Target, a DUF3168 domain-containing protein from Burkholderiales: MASAESVTYGALKALAGGRVYPDVAPASPVKPYIVYQSVGGTDETTFDGADTLQNSRMQVSVWSISRSEAASIIKQVRAALTAEPVQGVPIGAPVSVYEDDTKLYGSQQDFSIWYQE

Starting antibody Fv, numbered sequentially along its heavy (H:) and light (L:) chains: VH: EVQLQESGPSLVKPSQTLSLTCSVTGDLDAVFPLSWIRKFPGNKLEYMGYILFDGDTNYHPSLKSRISITRDTSKNQHYLQLSSVTTEDTATYYCANGLGEYWGEGTLVTVSA VL: DIVLTQSPATLSVTPGDSVSLSCRASQSVIDDLHWYQQKSHESPRLLIKYADVLESGIPSRFSGSGSGTDFTLSINSVETEDFGMYFCQQKLVKPYTFGGGTKLEIK

Computed backbone of the complex, before any changes:
Amino acid sequence: MASAESVTYGALKALAGGRVYPDVAPASPVKPYIVYQSVGGTDETTFDGADTLQNSRMQVSVWSISRSEAASIIKQVRAALTAEPVQGVPIGAPVSVYEDDTKLYGSQQDFSIWYQE
Amino acid sequence: EVQLQESGPSLVKPSQTLSLTCSVTGDLDAVFPLSWIRKFPGNKLEYMGYILFDGDTNYHPSLKSRISITRDTSKNQHYLQLSSVTTEDTATYYCANGLGEYWGEGTLVTVSA
Amino acid sequence: DIVLTQSPATLSVTPGDSVSLSCRASQSVIDDLHWYQQKSHESPRLLIKYADVLESGIPSRFSGSGSGTDFTLSINSVETEDFGMYFCQQKLVKPYTFGGGTKLEIK
């Protein structure tokens, strides 16, 4: 099945110790971990007409007890998503966050991901 | 907390298949990717490959024609098979989790005629 | 393949000395560079992950630095239990590779 989520998971699945989750992490997840979520996108018909190429804006968030670890892993995420086969495009710079409820540092970055249904 | 333990034969003849088991106890989610690494005489380490929780594998290109990493999730066991071994496959074999946070004790496998 | 070159191959020191071990990559690994210690008859032990993040349970006398191609493991005031082999590893580009190791031994 080809979806923005499956393309994203395929590229990231070895990162953060393999702890890569769609939409929401399990309760009390082992750290570090990655969450990815589609936060928008466009339905674009290609100029060739036969294939429907779709776009998703994919938000990727890295969570860790260490600020520097989160920053390091988001760099690996960028490397993975911009390389073949995904060739995604980063949208903006990574954003640093701190989640007080979980006491975790986060690094978040959005990517423009193309895929075919 | 994760515990890993390798088991299998310590002596294998050339041209045979080396088969090892990695048994996992503790936090089973923390072990993936489950990796196999070997250490040759002379302290050279080689990353052989891994298996993810979804079953996908990645193998060192030089081993790809001879290696198989598999698992049985109902037994919490992972398996390494390396076919057509030669004396150059003599090494200590380890299983470890993806970041190297947890390692088995290692098992020495000697390939000798 | 990315070649990791560790230097020196052997480093002889007296307990209490401070030392630095070098790892150089043949191309950038960003900061996906990790350090292990392996003592005789033991399994490797992760010390530093992502170039400079100290693994839980590792003494603070260990530290890492560097990015790109040049990396350093530092041990401030070496203790007797620190003697053994030290390896760097990159996990950015497959196949993942290790350095040849530095042996830290008592002078």
């Amino acid at each position: 099945m080809a979806s923005a989520e499956s393309v994203t998971y395929g590229a990231l699945k070895a990162l953060a110790g393999g702890r890569v989750y769609p939409d929401v992490a399990p309760a009390s997840p082992v750290k570090p971990y990655i969450v990815y979520q589609s936060v928008g996108g466009t339905d674009e018909t290609t100029f060739d007409g036969a294939d429907t190429l779709q776009n998703s804006r994919m938000q990727v968030s890295v969570w860790s007890i260490s600020r520097s670890e989160a920053a390091s892993i988001i760099k690996q995420v960028r490397a993975a998503l911009t390389a073949e086969p995904v060739q995604g495009v980063p949208i903006g710079a990574p954003v640093s966050v701190y989640e007080d409820d979980t006491k975790l540092y986060g690094s978040q970055q959005d990517f423009s991901i193309w895929y075919q249904e | 907390e994760v515990q890993l333990q390798e088991s299998g034969p310590s002596l294998v003849k050339p041209s045979q298949t080396l088969s090892l088991t990695c048994s996992v106890t503790g936090d089973l989610d923390a072990v993936f990717p489950l990796s196999w690494i070997r250490k040759f005489p002379g302290n050279k380490l080689e990353y052989m490959g891994y298996i993810l929780f979804d079953g996908d594998t990645n193998y060192h290109p030089s081993l790809k024609s001879r290696i198989s990493i598999t698992r049985d999730t109902s037994k919490n066991q992972h398996y390494l098979q390396l076919s057509s071994v030669t004396t150059e496959d003599t090494a200590t074999y380890y299983c470890a989790n993806g970041l190297g946070e947890y390692w088995g004790e290692g098992t020495l496998v000697t390939v000798s005629a | 393949d990315i070649v990791l070159t560790q230097s020196p191959a052997t480093l002889s020191v007296t307990p209490g000395d401070s030392v630095s071990l070098s790892c150089r990559a043949s191309q950038s690994v960003i900061d996906d560079l990790h350090w292990y210690q392996q003592k005789s008859h033991e399994s490797p032990r992760l010390l530093i992950k992502y170039a400079d993040v100290l693994e839980s349970g590792i003494p603070s006398r260990f530290s890492g630095s560097g990015s790109g191609t040049d990396f350093t493991l530092s041990i401030n005031s070496v203790e007797t239990e620190d003697f053994g082999m030290y390896f760097c590893q990159q996990k950015l580009v497959k196949p993942y590779t290790f350095g040849g190791g530095t042996k830290l031994e008592i002078k």

All structures and binding effects here are computed predictions that experiments would have to confirm.

The first design changes D to R at position H:29, in CDR-H1. The starting antibody has no reliable pose, so the aspartate has no assignable contacts. The mutation is computed to be strongly favorable, and this design becomes the parent sequence. H:R29 hydrogen-bonds to the backbone of target S28 and rests against target V30, suggesting that a long hydrogen-bond donor can anchor this loop.

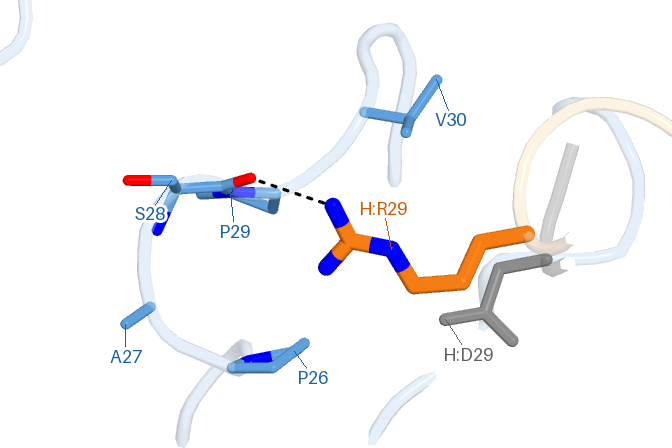
D to R at position H:29 near target A27, S28 and V30, with the old side chain gray, the new one orange and the target blue. Dashes in these pictures mark polar contacts in a single prediction; the discussion ignores those that don't recur across predictions.

Next comes V to T at position L:53, in CDR-L2, where valine lies against target S68 and E69. The result is computed to be strongly unfavorable, and the antibody has no dependable placement. Threonine is similar in size but more polar; the contacts do not explain so large an effect in this sequence.

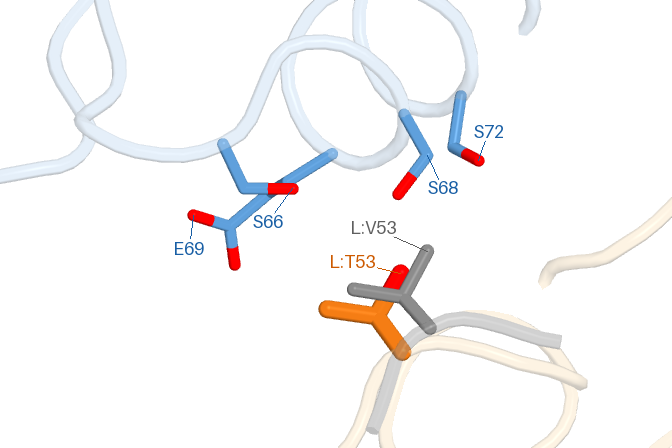
V to T at position L:53, with target S68 and E69.

In CDR-H1, D to N at position H:27 neutralizes a residue that only grazes target V30. This is computed to be highly unfavorable and leaves the pose uncertain. So slight a contact cannot account for the loss, though the aspartate might help shape its own loop.

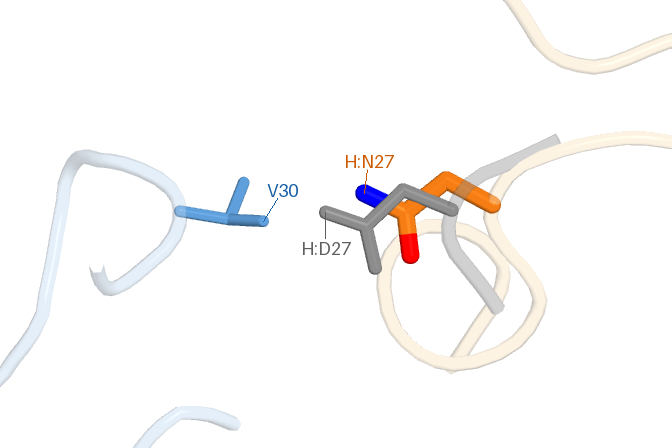
D to N at position H:27, with target V30.

The mutation D to Y at position H:56 replaces a CDR-H2 aspartate that lies against target K13 and forms a salt bridge with it. It is computed to be strongly unfavorable. No reliable complex emerges, plausibly because a bulky, neutral ring cannot replace the charge pair.

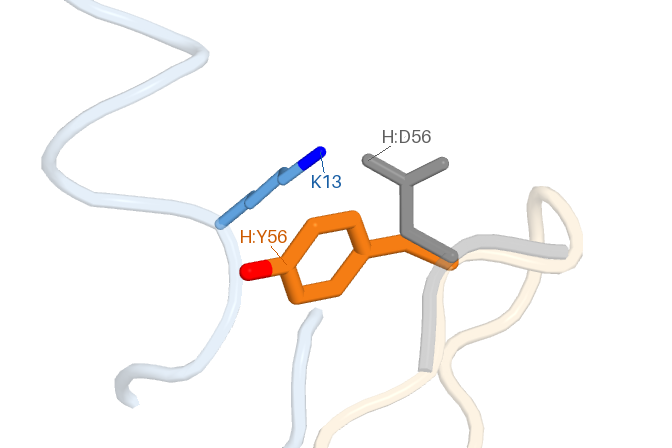
D to Y at position H:56 near target K13, overlaid on the parent's pose.

One design combines D to A at position H:54, D to T at position L:32 and V to T at position L:53. H:D54 forms a salt bridge with target K13, L:D32 touches target Q76, and L:V53 meets target S68 and E69. Together the mutations are computed to be very unfavorable, with no settled pose. The L:53 mutation already does poorly alone, so the cost of removing either aspartate is unclear.

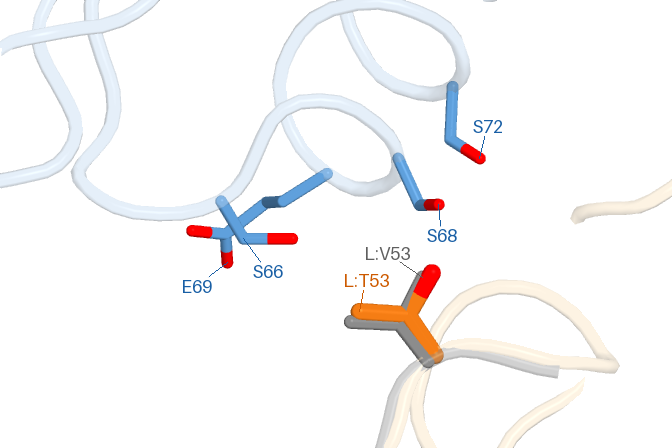
V to T at position L:53 near target S68 and E69, overlaid on the parent's pose.

In the framework, K to M at position L:49 alters a lysine that both leans on target E69 and pairs with its charge. The substitution is computed to be strongly unfavorable, and the antibody cannot be placed reliably. Methionine keeps much of lysine's length, which points to the positive charge as the important feature.

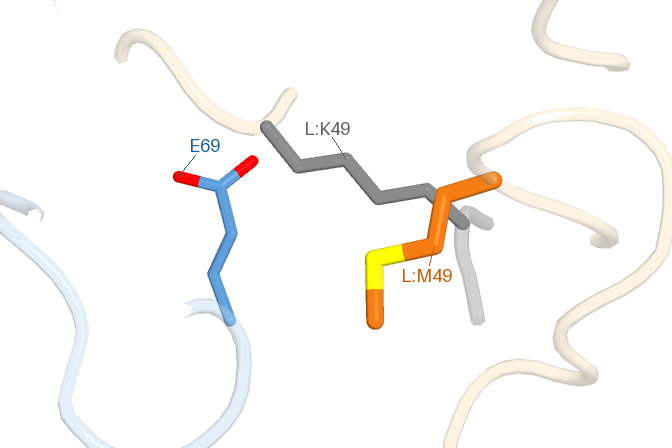
K to M at position L:49, with target E69.

With F to I at position H:32, CDR-H1 gives up a ring that just brushes target G17 and G18. The effect is computed to be highly unfavorable, leaving no trustworthy pose. These faint contacts explain little, although isoleucine's branching near the backbone may suit the loop poorly.

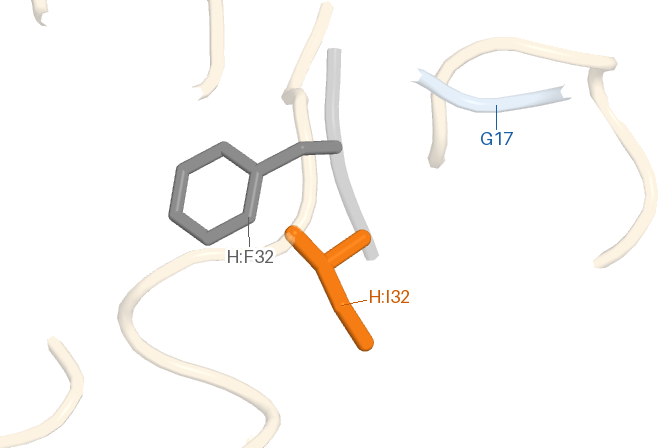
F to I at position H:32 near target G17, overlaid on the parent's pose.

In CDR-H3, L to F at position H:99 enlarges a side chain nestled against target G17 and P32. This design is computed to be strongly unfavorable. Its pose is unresolved, perhaps because a rigid ring does not fit where leucine approaches the target's loops.

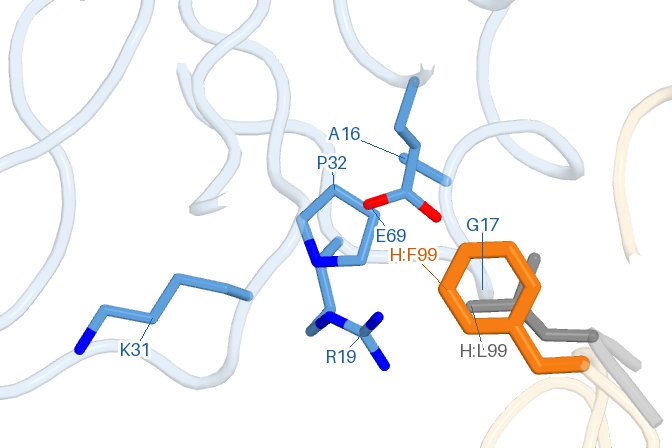
L to F at position H:99, with target A16, G17 and P32.

Changing D to E at position L:32 lengthens the CDR-L1 residue that touches target Q76. Although conservative, the mutation is computed to be very unfavorable and gives no dependable complex. Since the charge is retained, side-chain length or local loop geometry probably matters.

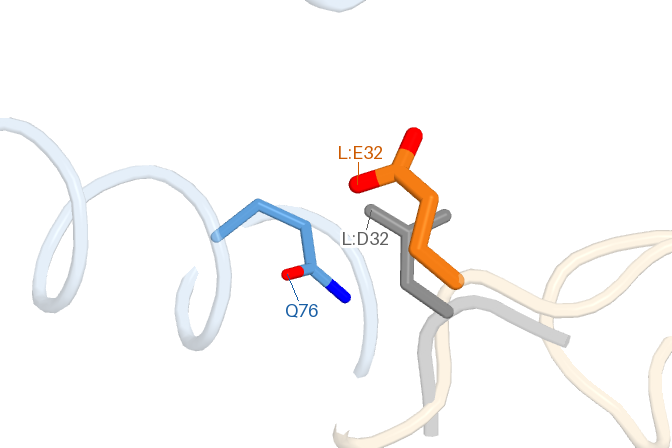
D to E at position L:32, with target Q76.

Nearby, I to M at position L:30 replaces a residue resting on target K75. The change is computed to be unfavorable. Methionine still reaches that lysine, so the contacts offer no clear cause, but its more flexible chain may cost more to hold in place.

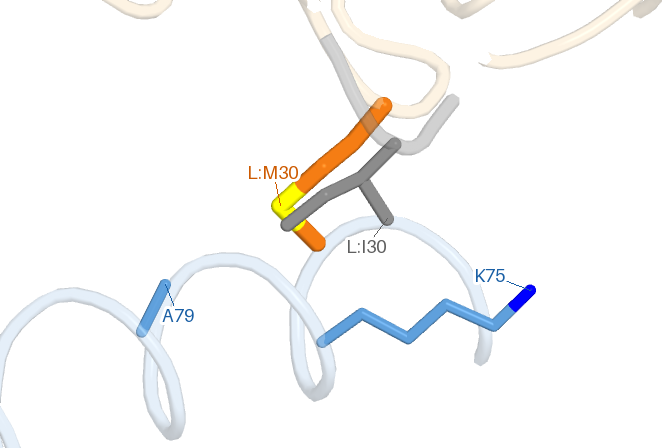
I to M at position L:30, with target K75 and A79.

Another design joins P to R at position H:33, F to Y at position H:53 and D to N at position H:54. H:P33 sits against target G17, H:F53 has no consistent partner, and H:D54 pairs with target K13. The combination is computed to be strongly unfavorable and lacks a reliable pose. Adding positive charge while removing an acid near a target lysine could be responsible, but the individual effects cannot be separated.

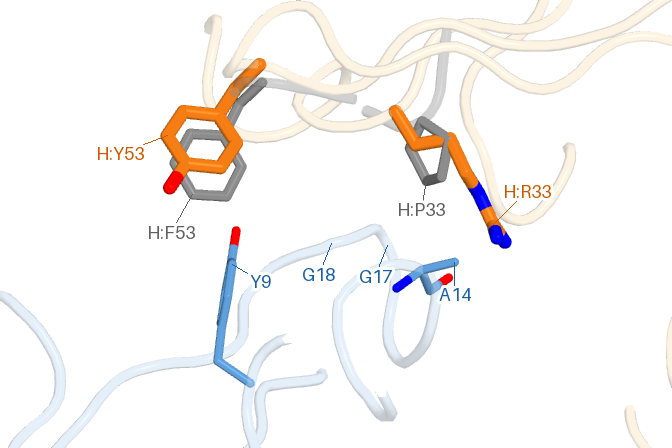
P to R at position H:33 and F to Y at position H:53 near target A14 and G17, overlaid on the parent's pose.

The single mutation P to M at position H:33 replaces the same proline beside target G17. It is computed to be strongly favorable and joins H:R29 in the parent sequence. Methionine touches both target A14 and G17, suggesting that a longer nonpolar chain covers this patch better. H:L52 loses contact with target A14, while H:F32 settles against target G18. H:R29 gains hydrogen bonds to the backbone of target A27 and, through its own backbone, to target R19.

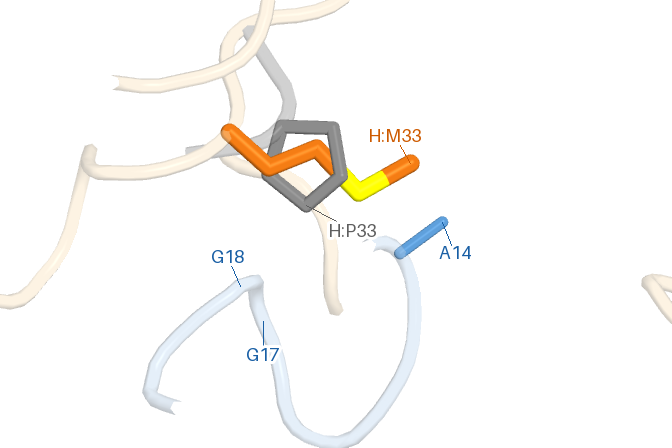
P to M at position H:33, with target A14, G17 and G18.

In CDR-L3, K to P at position L:94 changes a residue with no persistent target contact. The effect is computed to be about neutral, and the parent sequence keeps its lysine. Proline also finds no steady partner, consistent with a position outside the interface.

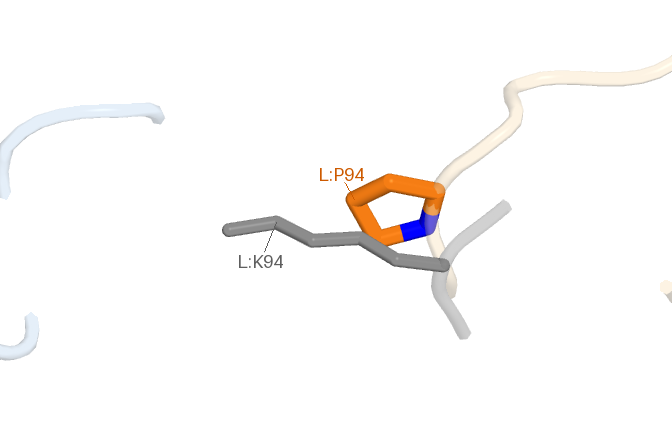
K to P at position L:94, with no target residue close enough to draw.

The next design carries F to P at position H:32, F to L at position H:53 and V to T at position L:53. In the parent sequence, H:F32 now contacts target G18, R19 and Y21, H:F53 has no stable partner, and L:V53 touches target S68 and E69. This set is computed to be favorable, and all three mutations enter the parent sequence.

H:P32 retains target G18 and R19, H:L53 remains unengaged, and L:T53 hydrogen-bonds to target S68 while still touching E69. H:A30 takes over from H:R29 both the backbone hydrogen bond to target R19 and the contact with target V30. H:E101 gains a salt bridge to target R19, and L:K49 loses its packing with target E69 but keeps the charge pair. Proline may reshape CDR-H1 helpfully, but no single mutation can be credited. Because L:T53 does poorly in earlier designs, its effect appears to depend on the surrounding sequence.

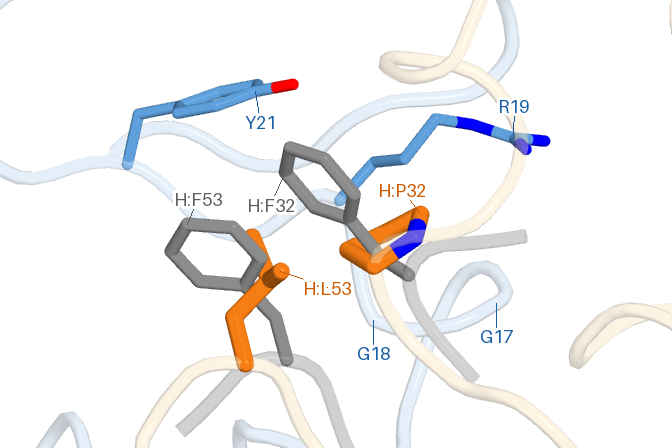
F to P at position H:32 and F to L at position H:53, with target G18, R19 and Y21.

Making I to V at position L:30 shortens the side chain lying on target K75. Predicted binding is essentially unchanged, so isoleucine stays. Valine only skims the lysine, which suggests that this contact is minor and that branching, which methionine lacks, may matter more than reach.

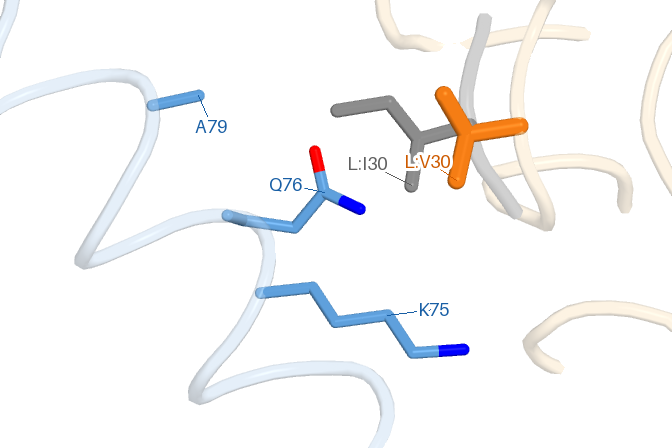
I to V at position L:30, with target K75, Q76 and A79.

Beside it, D to L at position L:31 removes an aspartate that touches target S72, hydrogen-bonds to S72 and Q76, and forms a salt bridge with K75. The swap is computed to be unfavorable. Leucine keeps only the packing against target S72, and the lost polar bonds are the likely cause. The heavy chain also shifts: H:R29, H:L52 and H:D54 gain packing with target P26, A14 and K13, respectively, while H:M33 leaves target A14 and the hydrogen bonds from H:R29 to target S28 and H:A30 to target R19 disappear.

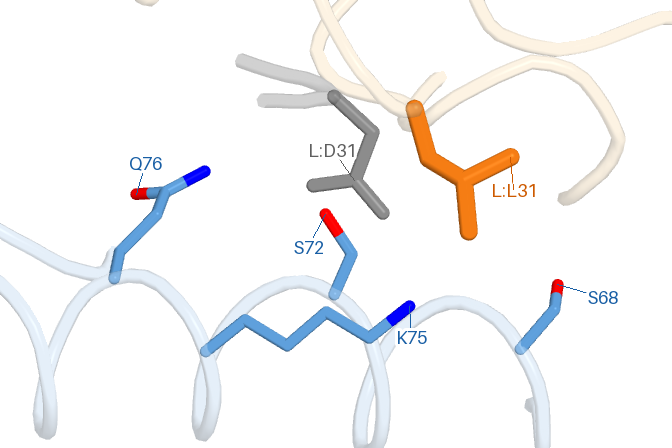
D to L at position L:31, with target S72, K75 and Q76.

The mutation D to Y at position L:31 replaces the same partner of target S72, K75 and Q76. It too is computed to be unfavorable. Tyrosine merely rests on target K75, and a new hydrogen bond from L:D32 to target Q76 apparently cannot make up for the lost network.

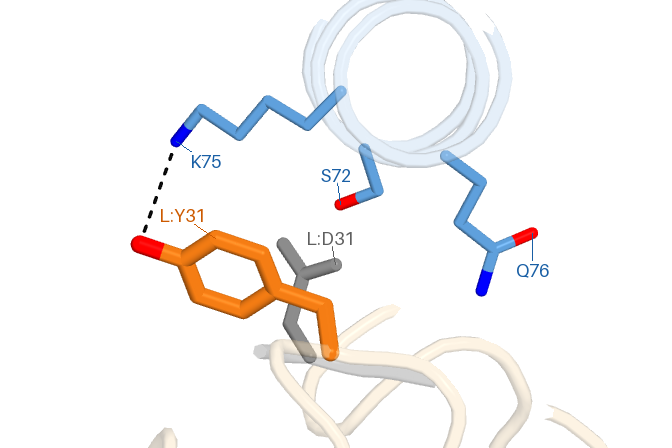
D to Y at position L:31, with target S72, K75 and Q76.

The best design carries H:R29, H:P32, H:M33, H:L53 and L:T53. It has a confidently modelled interface and is computed to be far more favorable than the start.

Final sequence: VH: EVQLQESGPSLVKPSQTLSLTCSVTGDLRAVPMLSWIRKFPGNKLEYMGYILLDGDTNYHPSLKSRISITRDTSKNQHYLQLSSVTTEDTATYYCANGLGEYWGEGTLVTVSA VL: DIVLTQSPATLSVTPGDSVSLSCRASQSVIDDLHWYQQKSHESPRLLIKYADTLESGIPSRFSGSGSGTDFTLSINSVETEDFGMYFCQQKLVKPYTFGGGTKLEIK

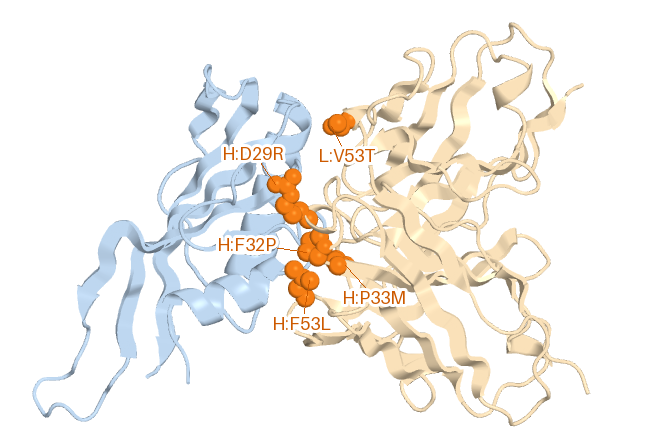
The final complex, with the target pale blue, the binder pale orange and the mutated side chains as orange spheres.

Against the target's loops, the predictions favor a long hydrogen-bond donor, H:R29, for the backbone of A27 and S28, and nonaromatic hydrophobic residues, H:M33 and H:L99, over target A14, A16, G17 and P32. Around these they favor complementary charges: H:D56 for target K13, H:E101 for target R19 and L:K49 for target E69. On the target helix bearing S72, K75 and Q76, they prefer short acidic side chains at L:31 and L:32, with isoleucine or valine at L:30. H:Y50 and L:Y50 add packing but are untested, and H:P32, H:L53 and L:T53 are supported only as a set. The predictions argue against removing the charge at H:27, H:56, L:31 or L:49, and against enlarging H:L99 or L:D32.